# Side-chain swaps in an antibody Fv against a Candidatus Kryptonia anti-sigma factor antagonist

The starting design was an antibody Fv modelled against a largely helical surface of an anti-sigma factor antagonist from Candidatus Kryptonia. All structures and effects on binding described here came from computation, not from laboratory measurement.

Target sequence: MAKREREKNFDVEIEEKNSVKVLNLRGYLDAYTSLKFEEVMKKLVEGGSYKLVVNMKNLSYISSAGFGVFMAFVDEVRKNGGDIKFCCLSKKIDEIFELLGFKHIFSVLNSENEAIKSFEKVRVKNVKGRKK

Starting Fv: VH: DVQLQESGPSLVKPSQTLSLTCSVTGDSRHSPLWSWIRKFPGNRLEYMGYVLSSRFTLYNPSLKSRISITRDTSKNQYYLDLNSVTTEDTATYYCANLFLEYWGQGTLVTVSA VL: DIVLTQSPATLSVTPGNSVSLSCRASQSVRDFLHWYQQKSHESPRLLIKYATILESGIPSRFSGSGSGTDFTLSINSVETEDFGMYFCQQFNDSVRTFGGGTKLEIK

Structure prediction before any mutation:
Amino acid sequence: MAKREREKNFDVEIEEKNSVKVLNLRGYLDAYTSLKFEEVMKKLVEGGSYKLVVNMKNLSYISSAGFGVFMAFVDEVRKNGGDIKFCCLSKKIDEIFELLGFKHIFSVLNSENEAIKSFEKVRVKNVKGRKK
Amino acid sequence: DVQLQESGPSLVKPSQTLSLTCSVTGDSRHSPLWSWIRKFPGNRLEYMGYVLSSRFTLYNPSLKSRISITRDTSKNQYYLDLNSVTTEDTATYYCANLFLEYWGQGTLVTVSA
Amino acid sequence: DIVLTQSPATLSVTPGNSVSLSCRASQSVRDFLHWYQQKSHESPRLLIKYATILESGIPSRFSGSGSGTDFTLSINSVETEDFGMYFCQQFNDSVRTFGGGTKLEIK
Repeated sequence: MAKREREKNFDVEIEEKNSVKVLNLRGYLDAYTSLKFEEVMKKLVEGGSYKLVVNMKNLSYISSAGFGVFMAFVDEVRKNGGDIKFCCLSKKIDEIFELLGFKHIFSVLNSENEAIKSFEKVRVKNVKGRKK
Repeated sequence: DVQLQESGPSLVKPSQTLSLTCSVTGDSRHSPLWSWIRKFPGNRLEYMGYVLSSRFTLYNPSLKSRISITRDTSKNQYYLDLNSVTTEDTATYYCANLFLEYWGQGTLVTVSA
Repeated sequence: DIVLTQSPATLSVTPGNSVSLSCRASQSVRDFLHWYQQKSHESPRLLIKYATILESGIPSRFSGSGSGTDFTLSINSVETEDFGMYFCQQFNDSVRTFGGGTKLEIK
């Protein structure tokens, strides 16, 4: 009932879909919990995962340190041909992204599927027997 | 742990440019998302702006024609330039992170003839 | 600009008593409001974020309430280390502003 009695939790659940790592964030990404999240990002990037979608649907809070984790890895990810893309922002977090100019740096998409699809290469179909 | 250290002149003459440096050391997770704030005599605080990246800065409109906030990523340093200062720019200048959760020690700058 | 009006300007209190500090915004800032403490010769310290969320490491005797235009910082059983300046700060838009402050002093 009292706010003091609520436990602040942070979790990240990682899925792979179509060669994209989807990071499902939950809870509070603050100065304390960002330490755990930084280690997760480090393992992903060192392991060669460069196509990253951050799903913000269940994220309740993000601090300066939380944003900083994404800024710390984005250059390395992009240097390796990837990107960090965000989706499913709450109205409040979306407004914070807008006010702080984060949409000038990162792609923000409406849905997870849209974000995953944005990493797909353009495919040229070869029709059987059609060669010049 | 993150350490913030403001540096620069403590005395600046009117019409000159006030130039300050915020040096950021320690934990890399605190990224280059740093703001400048000032506190006037009489305890009035004013948010000045921040630099997000080389592509984006955000300035208080009241300072927009005079202020420049830049960064040197190789040195992890943030620079405040305030042009054409007057005695009304006398204040303690702070750097802080994006949401002002953690502030530097501050540096007093006096603008006087 | 969104004006934040803090009252009272000065609040004298005997340690052990409880106090409430007011911050009123000229227009709605939703819950995009933070509270800071600044003691003499120190930098501002974040106490309450988003009107009601206690910052990690801040004593539980501090609490925040309100939304929209009317906000309150409460200190239950003031301790001697609590004396100093208190500021509210809004970030509902890109032009972030601070209140004029409330000085909490020993009675």

Residues were numbered sequentially along each chain, not by an antibody scheme. Heavy Leu33, Leu52, Leu98 and Phe99 covered a hydrophobic patch formed by target Phe67, Met71, Ile96, Leu100, Phe102 and Ile105, with heavy Tyr50 and Phe56 alongside. The CDR-H3 backbone and heavy Glu101 hydrogen-bonded to target Ser64, and heavy Arg29 paired with target Glu38. Light Arg30 and Asp31 formed salt bridges with target Glu95 and Lys92, respectively, while light Phe32 and Tyr50 lay against target Lys92 and Ile96.

Each variant was built on the best design so far, called the baseline, and compared with it.

## Light p.Thr52Gly

With light p.Thr52Gly in place, predicted binding fell. Neither threonine nor glycine held a lasting target contact at this CDR-L2 position, so the contacts did not explain the loss. Glycine may have made the loop more flexible. The swap was dropped.

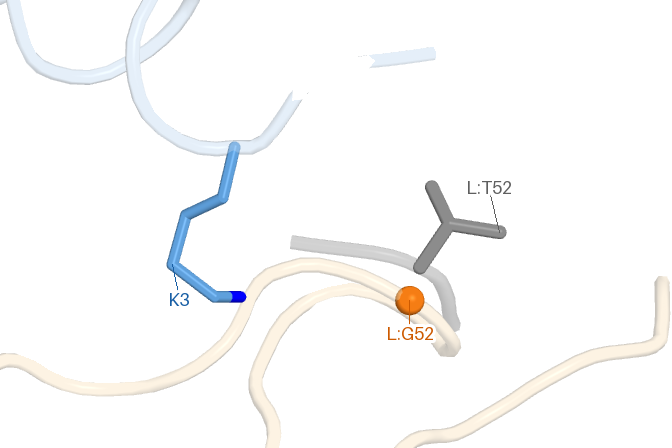
Light p.Thr52Gly is shown with target Lys3, with the old side chain in gray, the new one in orange and the target in blue. Here and below, any dashes link polar atoms that lie close in one sampled model; the text counts only contacts that most of the models share.

## Light p.Asp31Pro/p.Ile53Tyr

Given light p.Asp31Pro/p.Ile53Tyr, the Fv was expected to bind far worse, and no reliable pose emerged. Asp31 in CDR-L1 had paired with target Lys92, whereas Ile53 in CDR-L2 had only grazed target Lys8 and Tyr28. Proline cannot form that salt bridge and restricts the backbone, but the bulkier tyrosine could also have contributed. Neither swap was kept.

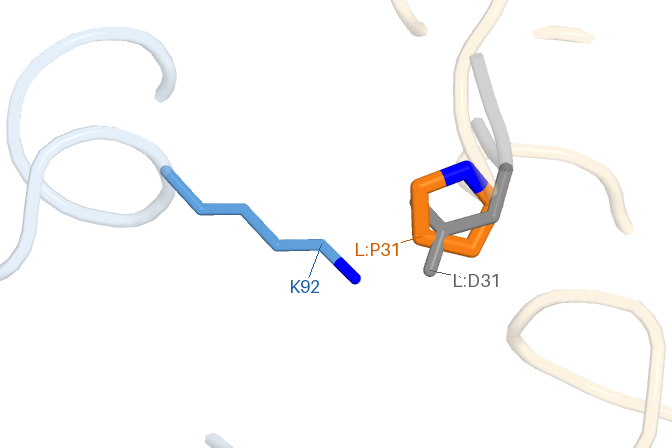
Light p.Asp31Pro is shown with target Lys92, with the variant overlaid on the earlier design's pose.

## Light p.Ser94Val

The Fv bearing light p.Ser94Val was predicted to engage the target about as tightly as the baseline. Serine and valine both merely brushed target Leu99 from CDR-L3, suggesting that the added hydrophobic surface found little to bury. Ser94 was retained.

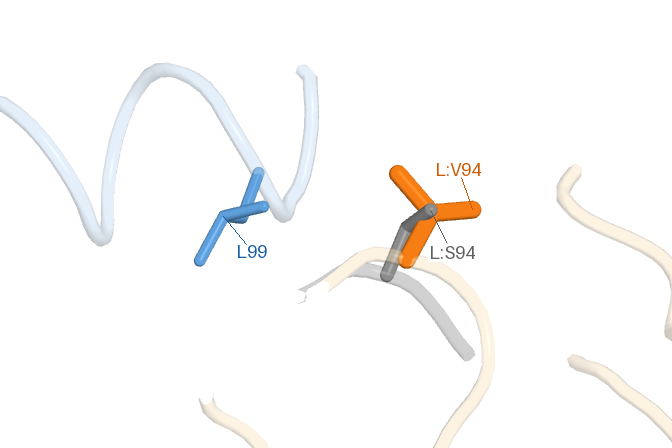
Light p.Ser94Val is shown with target Leu99.

## Heavy p.Pro32Arg / light p.Ile53Met

Heavy p.Pro32Arg and light p.Ile53Met were evaluated together and improved predicted binding. Pro32 in CDR-H1 had scarcely reached target Met71. Arginine lay along target Met71 and Ala72 and hydrogen-bonded to the backbone of Gly68, a role suited to its long stem and polar tip. In the light chain, Met53 packed against target Tyr28 and Tyr61, where isoleucine had made only glancing contact with Lys8 and Tyr28.

Both longer side chains appeared to fill unused space, although their contributions could not be separated. This variant became the baseline.

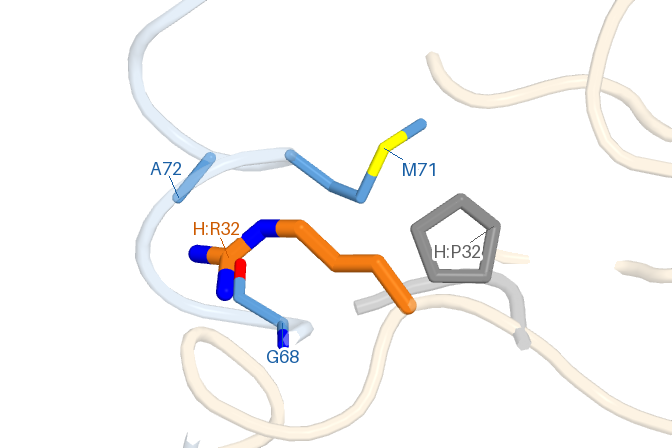
Heavy p.Pro32Arg is shown with target Gly68, Met71 and Ala72.

## Light p.Asp31Glu

With light p.Asp31Glu alone, predicted binding fell sharply, and the Fv could not be placed with confidence. Glutamate preserved the charge that had paired with target Lys92 but added a methylene group. Charge alone was therefore insufficient, and the short reach of aspartate probably mattered to the salt bridge or the loop shape. Asp31 stayed.

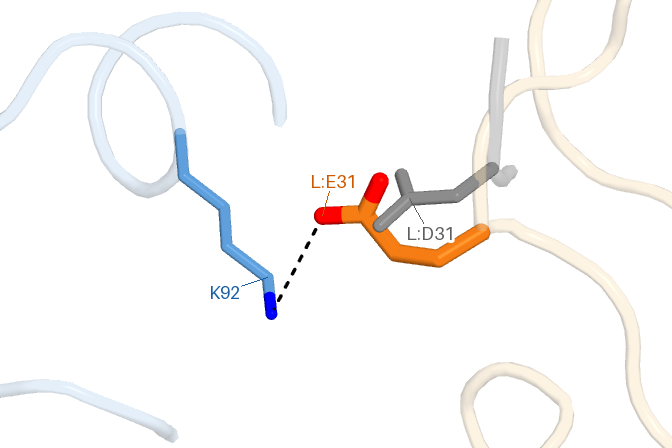
Light p.Asp31Glu is shown with target Lys92.

## Heavy p.Arg29Ile / light p.Arg30Trp

An Fv given heavy p.Arg29Ile and light p.Arg30Trp was expected to bind much worse and yielded no dependable pose. Heavy Arg29 had packed and paired with target Glu38, albeit near the like charge of target Lys42. Light Arg30 had paired with target Glu95. Hydrophobic replacements could sustain neither salt bridge, and this variant did not reveal which swap mattered more. Both were discarded.

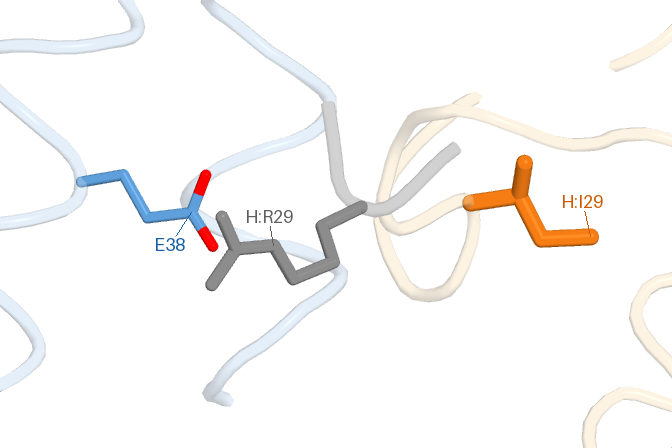
Heavy p.Arg29Ile is shown with target Glu38, with the variant overlaid on the earlier design's pose.

## Light p.Asn92Lys

The Fv bearing light p.Asn92Lys engaged the target more tightly than the baseline in the prediction. Like asparagine, the lysine in CDR-L3 made only marginal contact with target Leu99. Elsewhere, heavy Leu52 gained packing against target Met71 and heavy Leu98 against Ser64, while light Phe32 lost its packing against Ile96.

The local contacts did not account for the gain, though the added positive charge may have suited nearby target Glu95. The swap was carried forward.

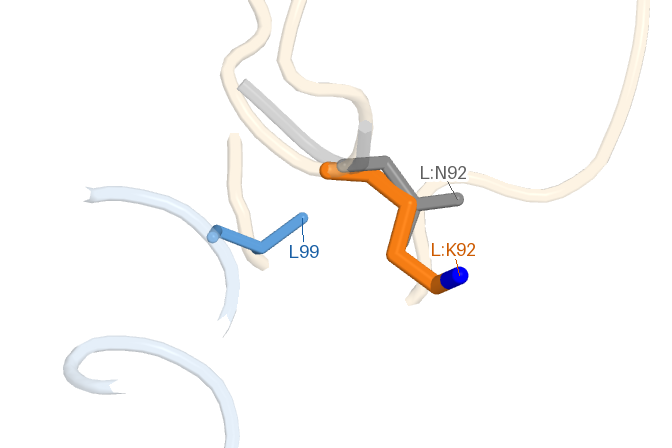
Light p.Asn92Lys is shown with target Leu99.

## Heavy p.Phe99Arg

Heavy p.Phe99Arg was evaluated next and severely weakened predicted binding. From CDR-H3, phenylalanine had contacted target Ser63, Ser64, Phe67, Ile96 and Leu100, with a backbone hydrogen bond to Ser64. The variant adopted a different pose, in which arginine lay against target Gly101 and His104 and hydrogen-bonded to the latter. Burying a charge in the original hydrophobic site was probably too costly. The swap was rejected.

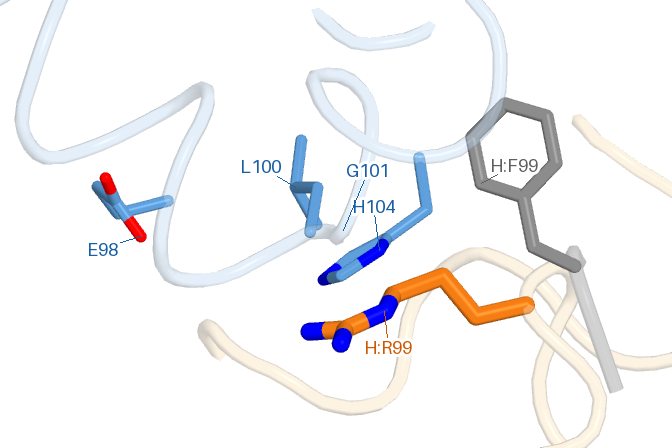
Heavy p.Phe99Arg is shown with target Glu98, Leu100, Gly101 and His104, with the old binder overlaid on the new pose.

## Heavy p.Arg29Ala

With heavy p.Arg29Ala in place, predicted binding stayed roughly level. In this baseline, Arg29 no longer held a consistent target contact, and alanine only grazed target Glu38 and Gly68. New packing of heavy His30 on target Ala65, heavy Leu33 on Phe67 and light Phe32 on Ile96 brought no net benefit.

Arg29 thus appeared dispensable here, which cast more suspicion on light p.Arg30Trp in the earlier pair, although the baseline and replacement differed. The swap was not adopted.

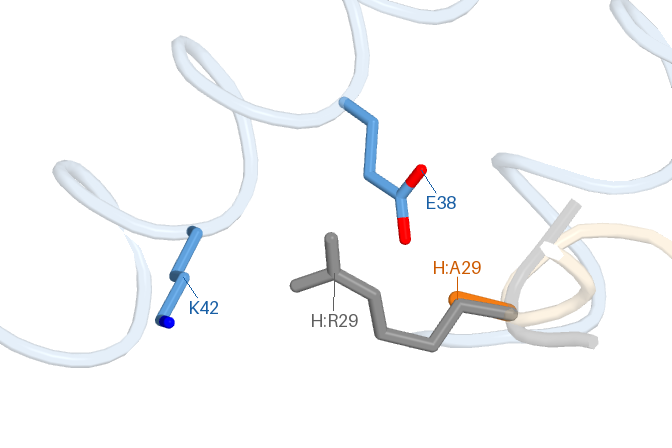
Heavy p.Arg29Ala is shown with target Glu38 and Lys42.

## Heavy p.Arg29Ser/p.His30Leu

Given heavy p.Arg29Ser/p.His30Leu, the Fv was expected to bind much as before. Neither original residue had a stable target contact. Ser29 brushed target Glu38, Gly68 and Val69, Leu30 brushed Ala31 and Ala65, and light Phe32 regained its packing on target Ile96. This part of CDR-H1 seemed too loosely engaged for these swaps to matter. The baseline stood.

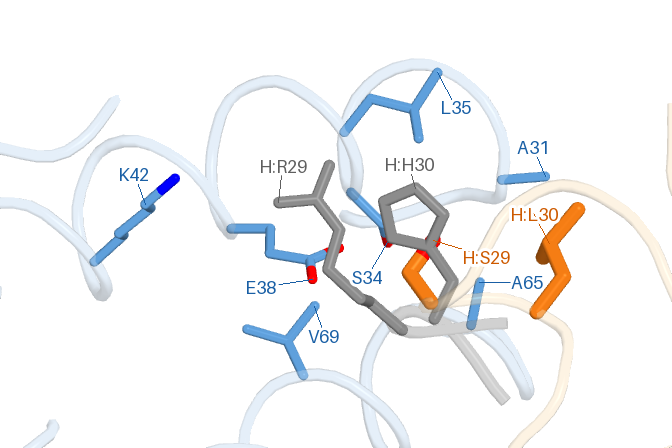
Heavy p.Arg29Ser/p.His30Leu is shown with target Ala31, Ser34, Leu35, Glu38, Lys42, Ala65 and Val69.

## Heavy p.Leu33Trp/p.Phe56Ile

The Fv bearing heavy p.Leu33Trp/p.Phe56Ile was predicted to engage the target far less tightly than the baseline, and its placement was uncertain. Leu33 in CDR-H1 had rested on target Met71 and Phe102, and Phe56 in CDR-H2 on Gly101 and His104. Tryptophan may have crowded the hydrophobic patch, while isoleucine lacked a flat ring to lay against glycine and histidine. Either could have caused the loss, and both were dropped.

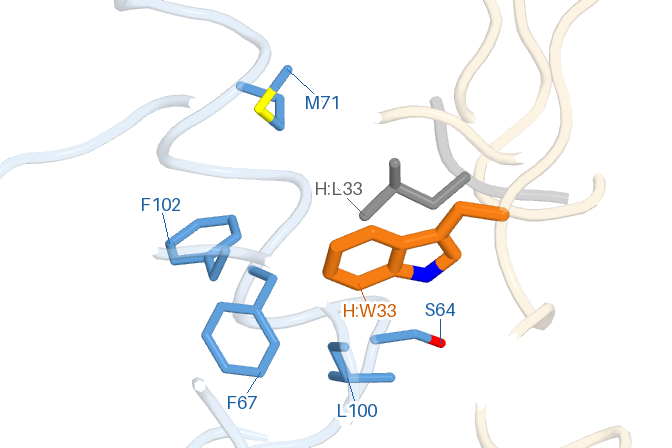
Heavy p.Leu33Trp is shown with target Ser64, Phe67, Met71, Leu100 and Phe102.

## Heavy p.Arg29Lys/p.Leu52Ile

Evaluation of heavy p.Arg29Lys/p.Leu52Ile showed neither clear benefit nor harm to predicted binding. Lysine, like arginine, found no regular partner. Ile52 in CDR-H2 kept the leucine's contacts with target Met71, Phe102 and Ile105 but lost Gly101, while light Phe32 and Tyr50 gained packing on target Ile96. The site apparently accepted either aliphatic isomer. The baseline was unchanged.

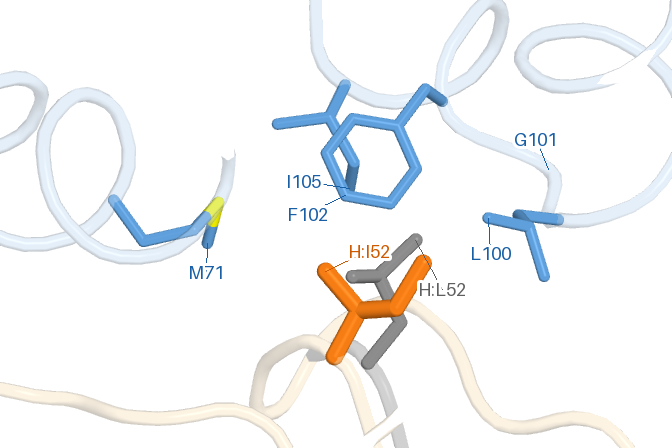
Heavy p.Leu52Ile is shown with target Met71, Leu100, Gly101, Phe102 and Ile105.

## Heavy p.Phe99Leu / light p.Asp93Ser

With heavy p.Phe99Leu and light p.Asp93Ser in place, predicted binding rose. Leucine kept the packing on target Ser63 and Leu100 and the backbone hydrogen bond to Ser64, but no longer packed on Ser64, Phe67 or Ile96. Light Ser93, like aspartate, only skimmed target Leu99. Light Phe32 gained packing on target Glu95 and Ile96, and light Tyr50 on Ile96, whereas heavy Leu52 lost its packing on Met71 and heavy Leu98 on Ser64.

A smaller but still hydrophobic residue may have let the light chain settle closer, and removing aspartate may have eased repulsion from target Glu95. Neither swap was tested alone. Both entered the baseline.

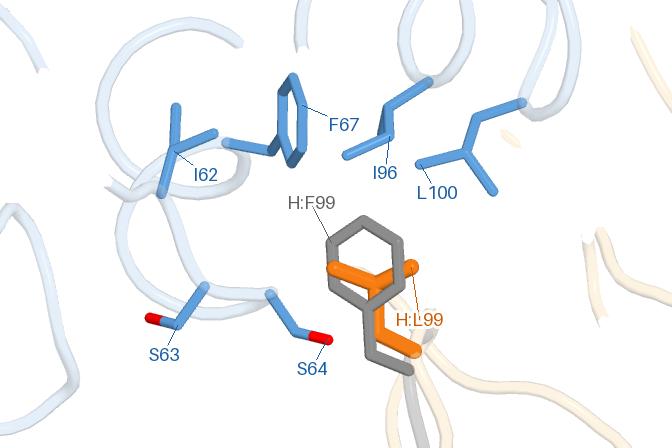
Heavy p.Phe99Leu is shown with target Ile62, Ser63, Ser64, Phe67, Ile96 and Leu100.

## Light p.Arg30His/p.Tyr50Met

Given light p.Arg30His/p.Tyr50Met, the Fv was expected to bind far worse. Arg30 had paired with target Glu95 despite the nearby positive charge of Lys91, whereas the shorter, mostly neutral histidine barely reached Glu95. Tyr50 in CDR-L2 had spanned target Tyr61, Lys92 and Ile96, and methionine retained only Lys92. Both the lost salt bridge and the lost ring packing plausibly contributed. Neither swap was kept.

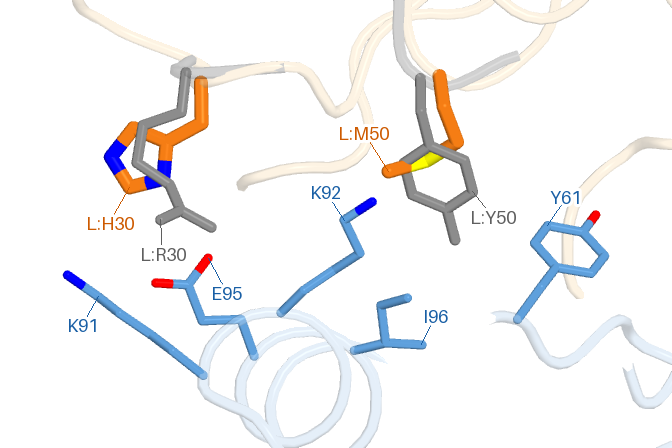
Light p.Arg30His/p.Tyr50Met is shown with target Tyr61, Lys91, Lys92, Glu95 and Ile96.

## The resulting design

The best design carried heavy p.Pro32Arg/p.Phe99Leu and light p.Ile53Met/p.Asn92Lys/p.Asp93Ser.

Final Fv: VH: DVQLQESGPSLVKPSQTLSLTCSVTGDSRHSRLWSWIRKFPGNRLEYMGYVLSSRFTLYNPSLKSRISITRDTSKNQYYLDLNSVTTEDTATYYCANLLLEYWGQGTLVTVSA VL: DIVLTQSPATLSVTPGNSVSLSCRASQSVRDFLHWYQQKSHESPRLLIKYATMLESGIPSRFSGSGSGTDFTLSINSVETEDFGMYFCQQFKSSVRTFGGGTKLEIK

It was predicted to bind far better than the starting design, with a confidently modelled interface. In this complex, heavy Arg32 also paired with target Glu38, heavy Arg29 with Glu39, and light Lys92 with Glu95.

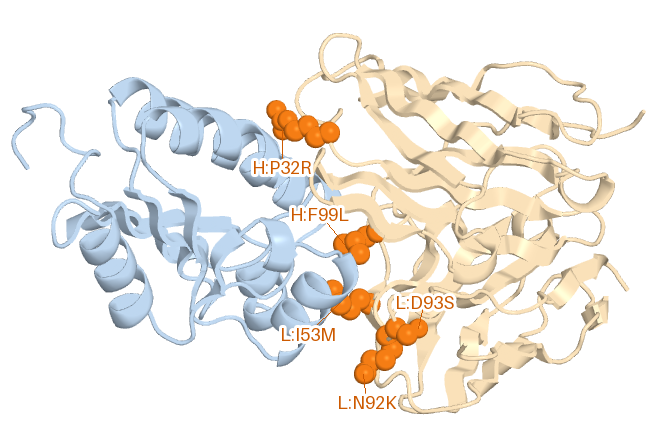
The whole final complex is shown with the target in pale blue, the binder in pale orange and the side chains that differ from the start as orange spheres.

## What the predictions favored at this target

The predictions favored medium-sized aliphatic residues at heavy 33, 52, 98 and 99 over the target patch around Phe67, Met71, Leu100 and Phe102, with CDR-H3 hydrogen bonds to target Ser64. The better designs retained aromatic rings at heavy 50 and 56 and light 32 and 50. They also placed arginine at heavy 32, against target Gly68 and Ala72, and methionine at light 53, against target Tyr28 and Tyr61.

At the charged rim, the predictions favored aspartate specifically at light 31, facing target Lys92, and positive side chains at light 30 and 92, facing Glu95. Heavy 29 and 30 and light 94 offered little to gain.

The clearest swaps to avoid were arginine at heavy 99, glutamate at light 31 and, less severely, glycine at light 52. On evidence from paired swaps only, the predictions also argued against replacing light Arg30, enlarging heavy Leu33, or removing the rings of heavy Phe56 and light Tyr50.